Engineer: The binder covers a patch of strands and neighbouring loops on ferrous iron transport protein A from Anaerolinea.

The target is MFPGKRALIAGIGDLPDEQTHRLQAYGILPGRLVRVLSKRPMVIVQVEQTELALEESVARQIFIAQENNLI

The starting minibinder is PLPFDDLSDEAKKIVKRVLKVFRFFREGGYKFKDDEDKEEFIEVIIEILENVREKFGDDAYEILFKEAKPVLAKILNN

Predicted starting complex, target first:
């Protein structure tokens, strides 16, 4: 169980279609939970049981219910 | 009850986004793995409601709570 602040995903912003579809395949979908585990040197997020390493620019396009952006 | 249109602009923005997420959750096909998974979603939903209440007051909270009830029911009924 990962410690960290949890958020509900609201959507994905302006990314190329292929990259958007890849994030969605990992579960970056509206209504799903995400956690930020680390922000540097790369943004590490947990979605379901998978950890993803995202560039900061990509992670910034993940929108959450609680705030505008994940990071 | 205070209507949505009378909320501050900041409160309207948050309420709209949360309501959209609640709608996606109700209409989506997410399958919970176990009771722990359900509890995690419930906790986050409650946290969102409490944060809105603290920042924007009871009127914004009540609008969200009305829509949170069917979301919570779906989680519990799986």
């Amino acid at each position: 169980m990962f410690p960290g602040k949890r958020a509900l995903i609201a959507g994905i912003g302006d990314l190329p279609d292929e990259q958007t579809h890849r994030l969605q395949a990992y579960g970056i979908l509206p209504g799903r939970l995400v956690r930020v585990l680390s922000k540097r040197p790369m943004v590490i997020v947990q979605v379901e049981q998978t950890e993803l390493a995202l560039e900061e620019s990509v992670a910034r396009q993940i929108f959450i219910a609680q705030e505008n952006n994940l990071i | 009850p205070l209507p949505f249109d009378d909320l501050s602009d900041e409160a309207k923005k948050i309420v709209k986004r949360v309501l959209k997420v609640f709608r996606f959750f109700r209409e989506g096909g997410y399958k919970f793995k176990d009771d722990e998974d359900k509890e995690e979603f419930i906790e986050v939903i409650i946290e969102i409601l409490e944060n809105v209440r603290e920042k924007f007051g009871d009127d914004a909270y009540e609008i969200l709570f009305k829509e949170a009830k069917p979301v919570l029911a779906k989680i519990l009924n799986n």

How do they meet?

Analyst: Every structure here is modelled, and every binding verdict is a prediction, not a measurement. Binder V21 on helix 1 and F41 and V44 on helix 2 cover a nonpolar patch of target L8, A10, L33 and A65. Nearby, binder R17 hydrogen-bonds to target backbone, while binder E40 and E43 pair with target arginines.

Engineer: The first step is F25->I, on helix 1, where the phenylalanine rests against target G31. Is that harmful or helpful?

Analyst: Helpful, by prediction, so this becomes the template, the best design so far. Isoleucine keeps G31 and adds target L8, probably extending the hydrophobic contact.

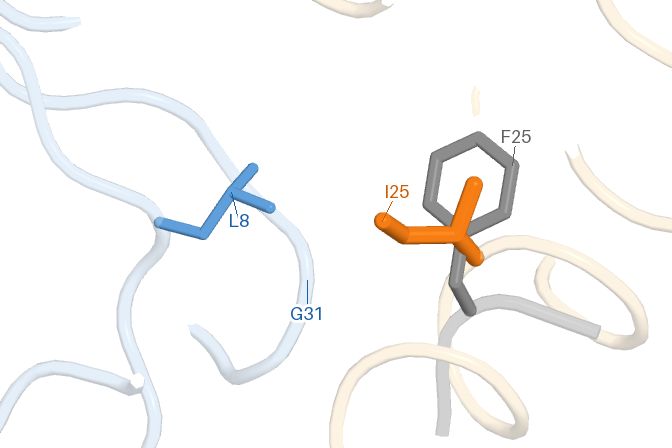
F25->I beside target L8 and G31, with the old side chain gray, the new orange and target residues blue. Here and below, any dashes link polar atoms that lie close in one sampled model; a bond that most other predictions lack is treated as absent in the text.

Engineer: Next is R17->K/F24->M/I25->Y/K33->R. On the target, the arginine bonds to the I64, A65 and E67 backbone, the phenylalanine meets P30, the isoleucine L8 and G31, and the lysine grazes Q49. Is binding preserved, improved or reduced?

Analyst: Predicted binding is sharply reduced. No reliable bound arrangement emerges, so no single swap can be blamed.

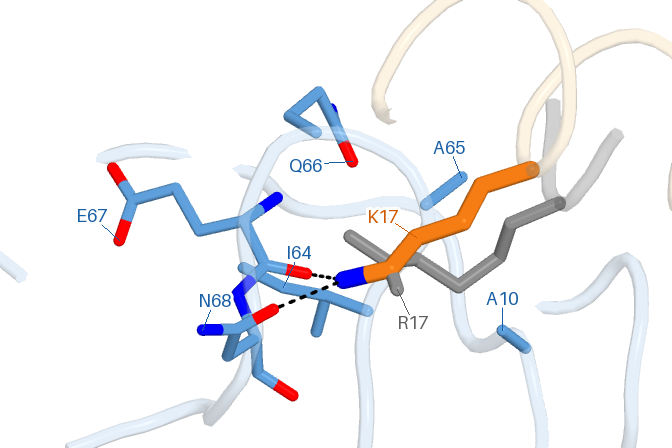
R17->K with target A10, I64, A65, Q66, E67 and N68.

Engineer: G28->R replaces a loop glycine with no lasting target contact. Tighter, looser or the same?

Analyst: Much looser, as modelled. Arginine only brushes target P30 and G31, perhaps too little to repay the loss of glycine's flexibility in this template.

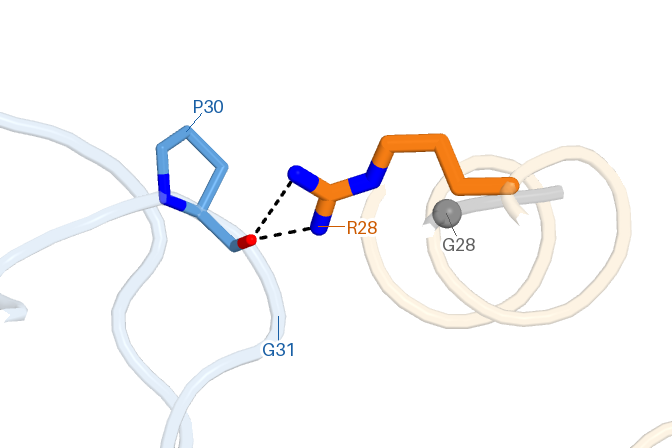
G28->R near target P30 and G31.

Engineer: Does I25->K, at the contact with target L8 and G31, raise binding?

Analyst: It doesn't; it lowers predicted binding. Lysine merely skims G31, and both it and binder V44 lose L8. A charge seems ill suited to this nonpolar spot.

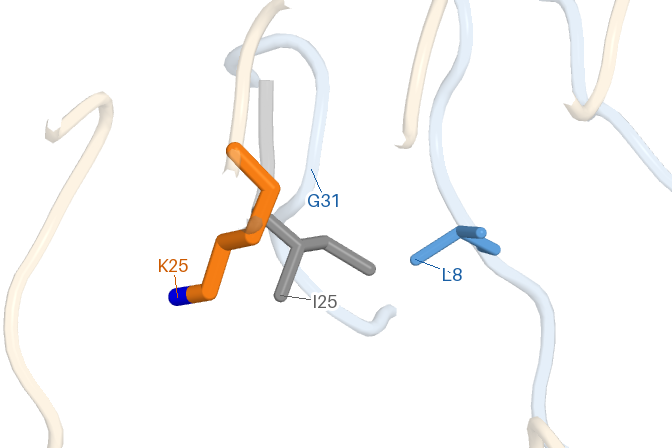
I25->K beside target L8 and G31.

Engineer: In helix 1, I14->K/F24->A replaces a faint contact with target Q66 and the ring against target P30. Does it gain or lose affinity?

Analyst: It gains predicted affinity and becomes the template. Lysine hydrogen-bonds to the Q66 backbone and alanine still meets P30, though binder V18 loses its packing against target A65. The new bond may help, but neither swap is isolated.

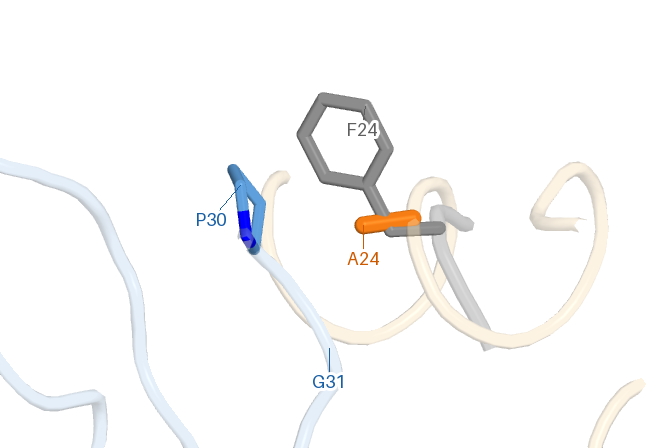
F24->A beside target P30 and G31.

Engineer: If A24->L were built, changing that contact with target P30, would it beat the template?

Analyst: Probably not; it is predicted to fall far short, with no dependable placement. Size alone is a doubtful explanation, since phenylalanine fits here in earlier templates.

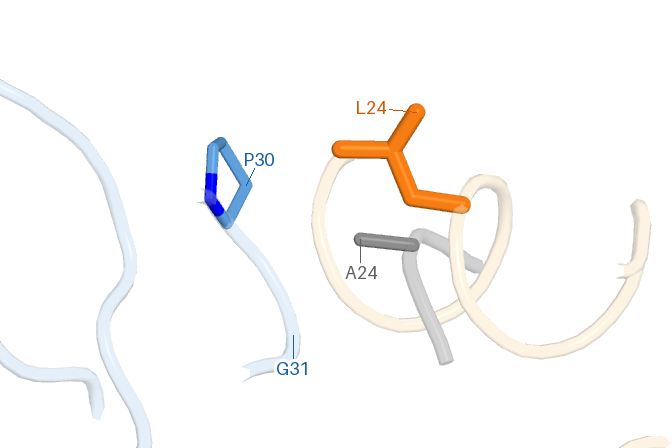
A24->L beside target P30 and G31.

Engineer: I25->F/F41->M changes two residues on target L8, which also touch target G31 and L33 respectively. Does that help or harm the complex?

Analyst: It does considerable harm in the prediction. Methionine keeps both contacts, but phenylalanine loses L8 and only grazes G31, and binder R17 loses its bond to target N68. That fits the earlier preference for isoleucine, though methionine may contribute.

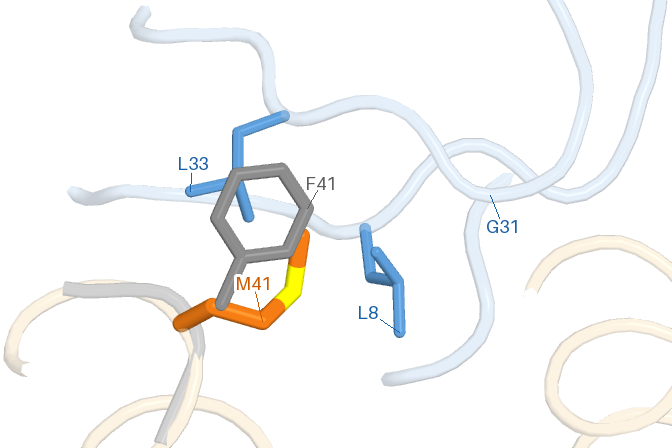
F41->M with target L8, G31 and L33.

Engineer: Take K14->E/K33->A/I45->V/E47->Q. The lysines contact target Q66 and Q49 respectively, the isoleucine brushes target L8, and the glutamate has no regular partner. Does binding hold, improve or drop?

Analyst: It is expected to drop steeply, and the binder's position becomes uncertain. Glutamate cannot donate lysine's hydrogen bond to the backbone, which is one possible cause among the four swaps.

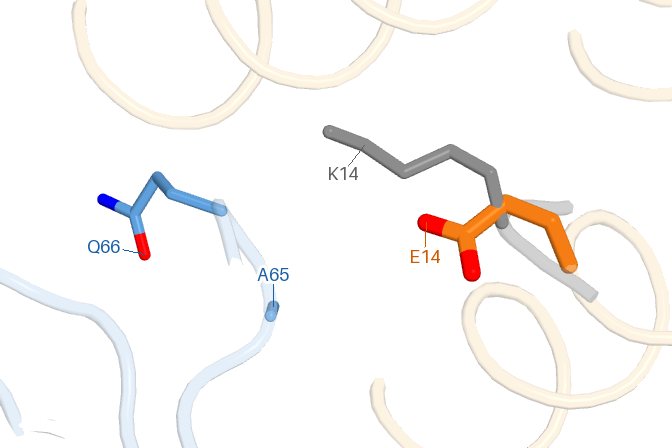
K14->E near target A65 and Q66.

Engineer: G28->R/D37->L/E50->A/L72->F spans the loop and helices 2 and 3. None of the old residues consistently touches the target. Your verdict?

Analyst: Tighter, by prediction, and all four enter the template. Arginine forms a salt bridge with target E48, despite lying near positive target R32. Binder L37 and F41 also meet E48. Binder K20 and Y30 gain hydrogen bonds to target A10 and R32, while binder I25 loses target L8 and binder E40 its bridge to target R6. Since G28->R alone fares badly, its value probably depends on context, perhaps on replacing the acidic binder D37.

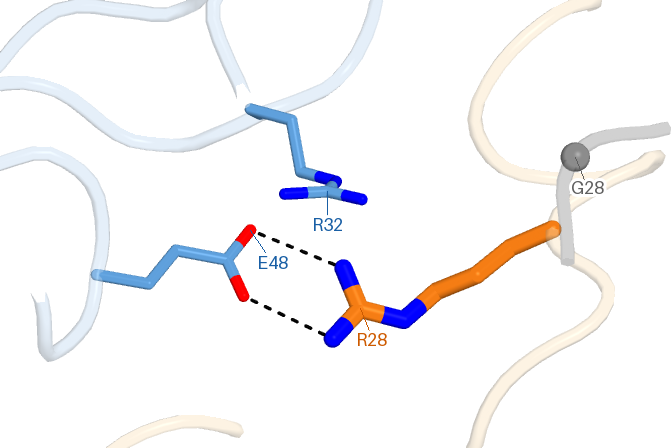
G28->R with target R32 and E48.

Engineer: V52->T/K74->M alters residues in helices 2 and 3 without stable target contacts. Does it raise binding?

Analyst: It doesn't; computed binding is about flat, and the template stays. Neither new residue engages the target. Contacts shift elsewhere, including loss of binder R28's salt bridge, with no clear net effect.

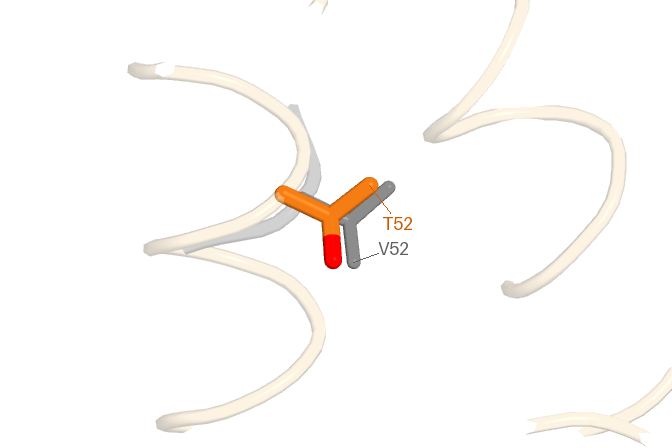
V52->T, with no target residue close enough to draw.

Engineer: Does R23->K, at a helix 1 position with no steady partner, gain or lose affinity?

Analyst: Neither; predicted affinity is roughly conserved, likely because lysine also stays off the target. The template keeps arginine.

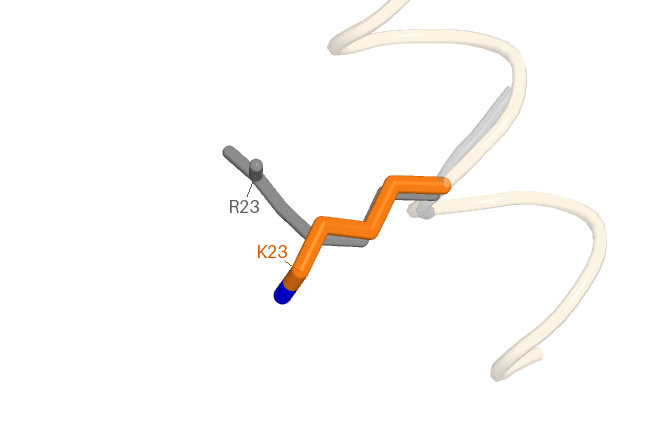
R23->K, with no target residue near enough to show.

Engineer: Binder I25 now rests only on target G31. Would I25->E beat the template?

Analyst: Probably not; it is modelled as far weaker. Glutamate scarcely reaches G31, and binder R17, K20 and V21 all lose target A10, despite some gains elsewhere. As with lysine, charge here seems to unsettle neighbouring contacts.

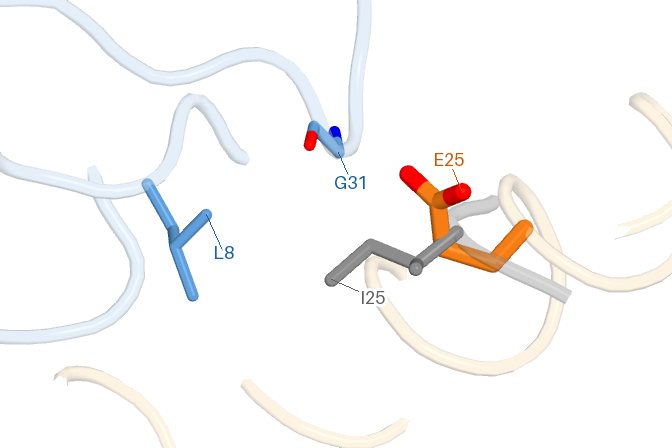
I25->E beside target L8 and G31.

Engineer: R28->K replaces the loop arginine that pairs with target E48 near target R32. Helpful or harmful?

Analyst: Harmful, in the model. Lysine only brushes target P30, and binder K20, K33 and F41 lose target A10, Q49 and E48 respectively. Arginine's reach and shape may matter beyond the salt bridge, which V52->T/K74->M loses without evident cost.

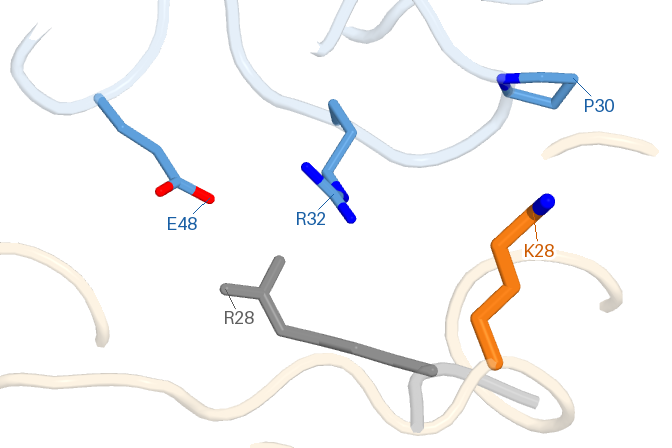
R28->K with target P30, R32 and E48.

Engineer: On helix 2, E40->F replaces a glutamate lying against target L33 and paired with target R35. Is binding preserved, improved or reduced?

Analyst: Greatly reduced, by prediction, with no trustworthy bound structure. Phenylalanine cannot form that salt bridge, and its bulk may also fit poorly.

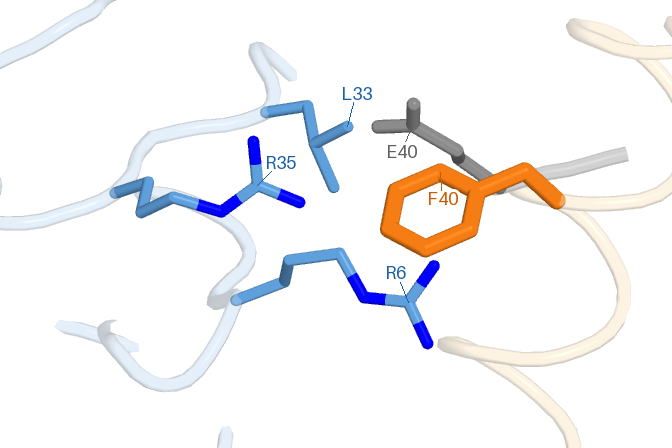
E40->F laid onto the template's pose, with target R6, L33 and R35.

Engineer: Consider V18->A/A24->I/F41->H/V44->N. Binder V18 grazes target A65 and binder A24 meets target P30, while the other two cover target L8 and L33. Tighter, looser or the same?

Analyst: Far looser is the prediction, and the new contacts are uncertain. Polar side chains over the leucines plausibly weaken the hydrophobic centre, though position 24 is also sensitive.

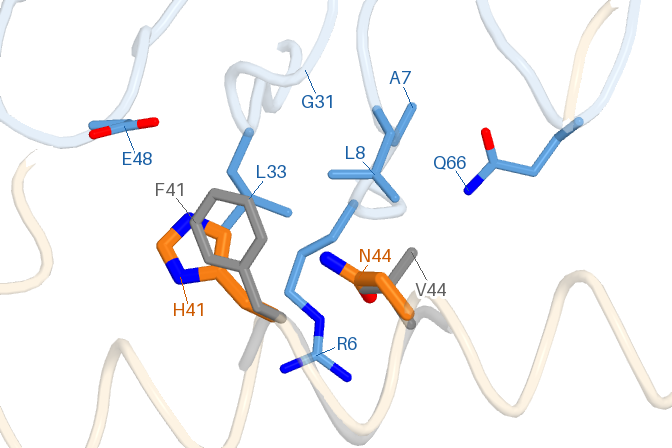
F41->H/V44->N laid onto the template's pose, with target residues including R6, L8, L33 and E48.

Engineer: With V18->I/K20->L/I25->K/R28->N, the old residues respectively brush target A65, bond to the A10 backbone, rest on G31 and pair with E48. Does this raise binding?

Analyst: It doesn't; predicted binding falls a long way, and no convincing pose appears. Earlier steps cast suspicion on positions 25 and 28, but the effects cannot be separated.

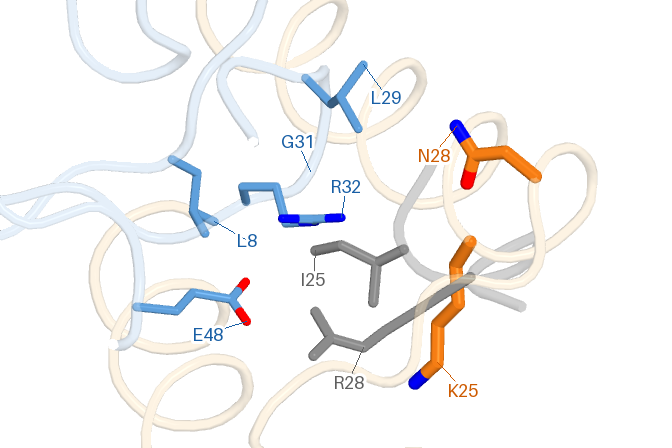
R28->N/I25->K laid onto the template's pose, with target L8, L29, G31, R32 and E48.

Engineer: Which design is best overall?

Analyst: The one carrying I14->K/F24->A/F25->I/G28->R/D37->L/E50->A/L72->F, predicted to bind far better than the start.

Its sequence is PLPFDDLSDEAKKKVKRVLKVFRAIRERGYKFKDDELKEEFIEVIIEILANVREKFGDDAYEILFKEAKPVFAKILNN

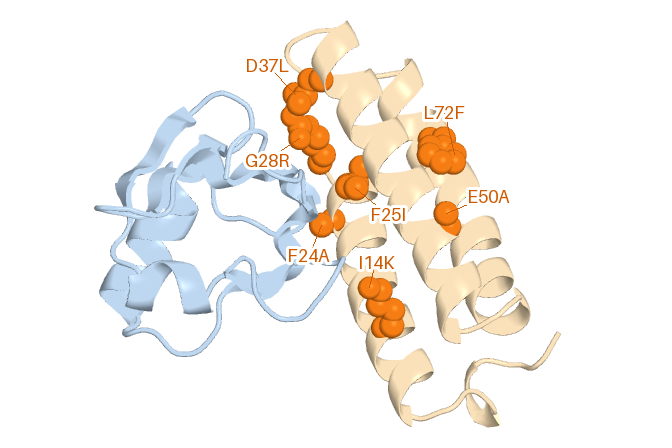
The final complex, with the target pale blue, the binder pale orange and side chains that differ from the start as orange spheres.

Engineer: What does this target want from a binder?

Analyst: The predictions favor a nonpolar centre, with binder V21, F41 and V44 over target L8, A10, L33 and A65. Beside it, binder A24 and I25 sit against target P30 and G31.

Around that centre, they favor matched polar partners. The long, basic binder residues K14, R17 and K20 donate hydrogen bonds to target backbone. Acidic binder E40 pairs with target R35, and binder E43 and E47 with target R6. Binder R28 and L37 engage target E48, but their benefit appears only as part of a group of swaps.

They disfavor either charge at binder position 25, leucine at 24, lysine in place of R28 and phenylalanine at 40. Polar residues at 41 and 44 also look risky, though that evidence comes from a combined step. The mild swaps away from the interface, at 23, 52 and 74, offer little predicted gain.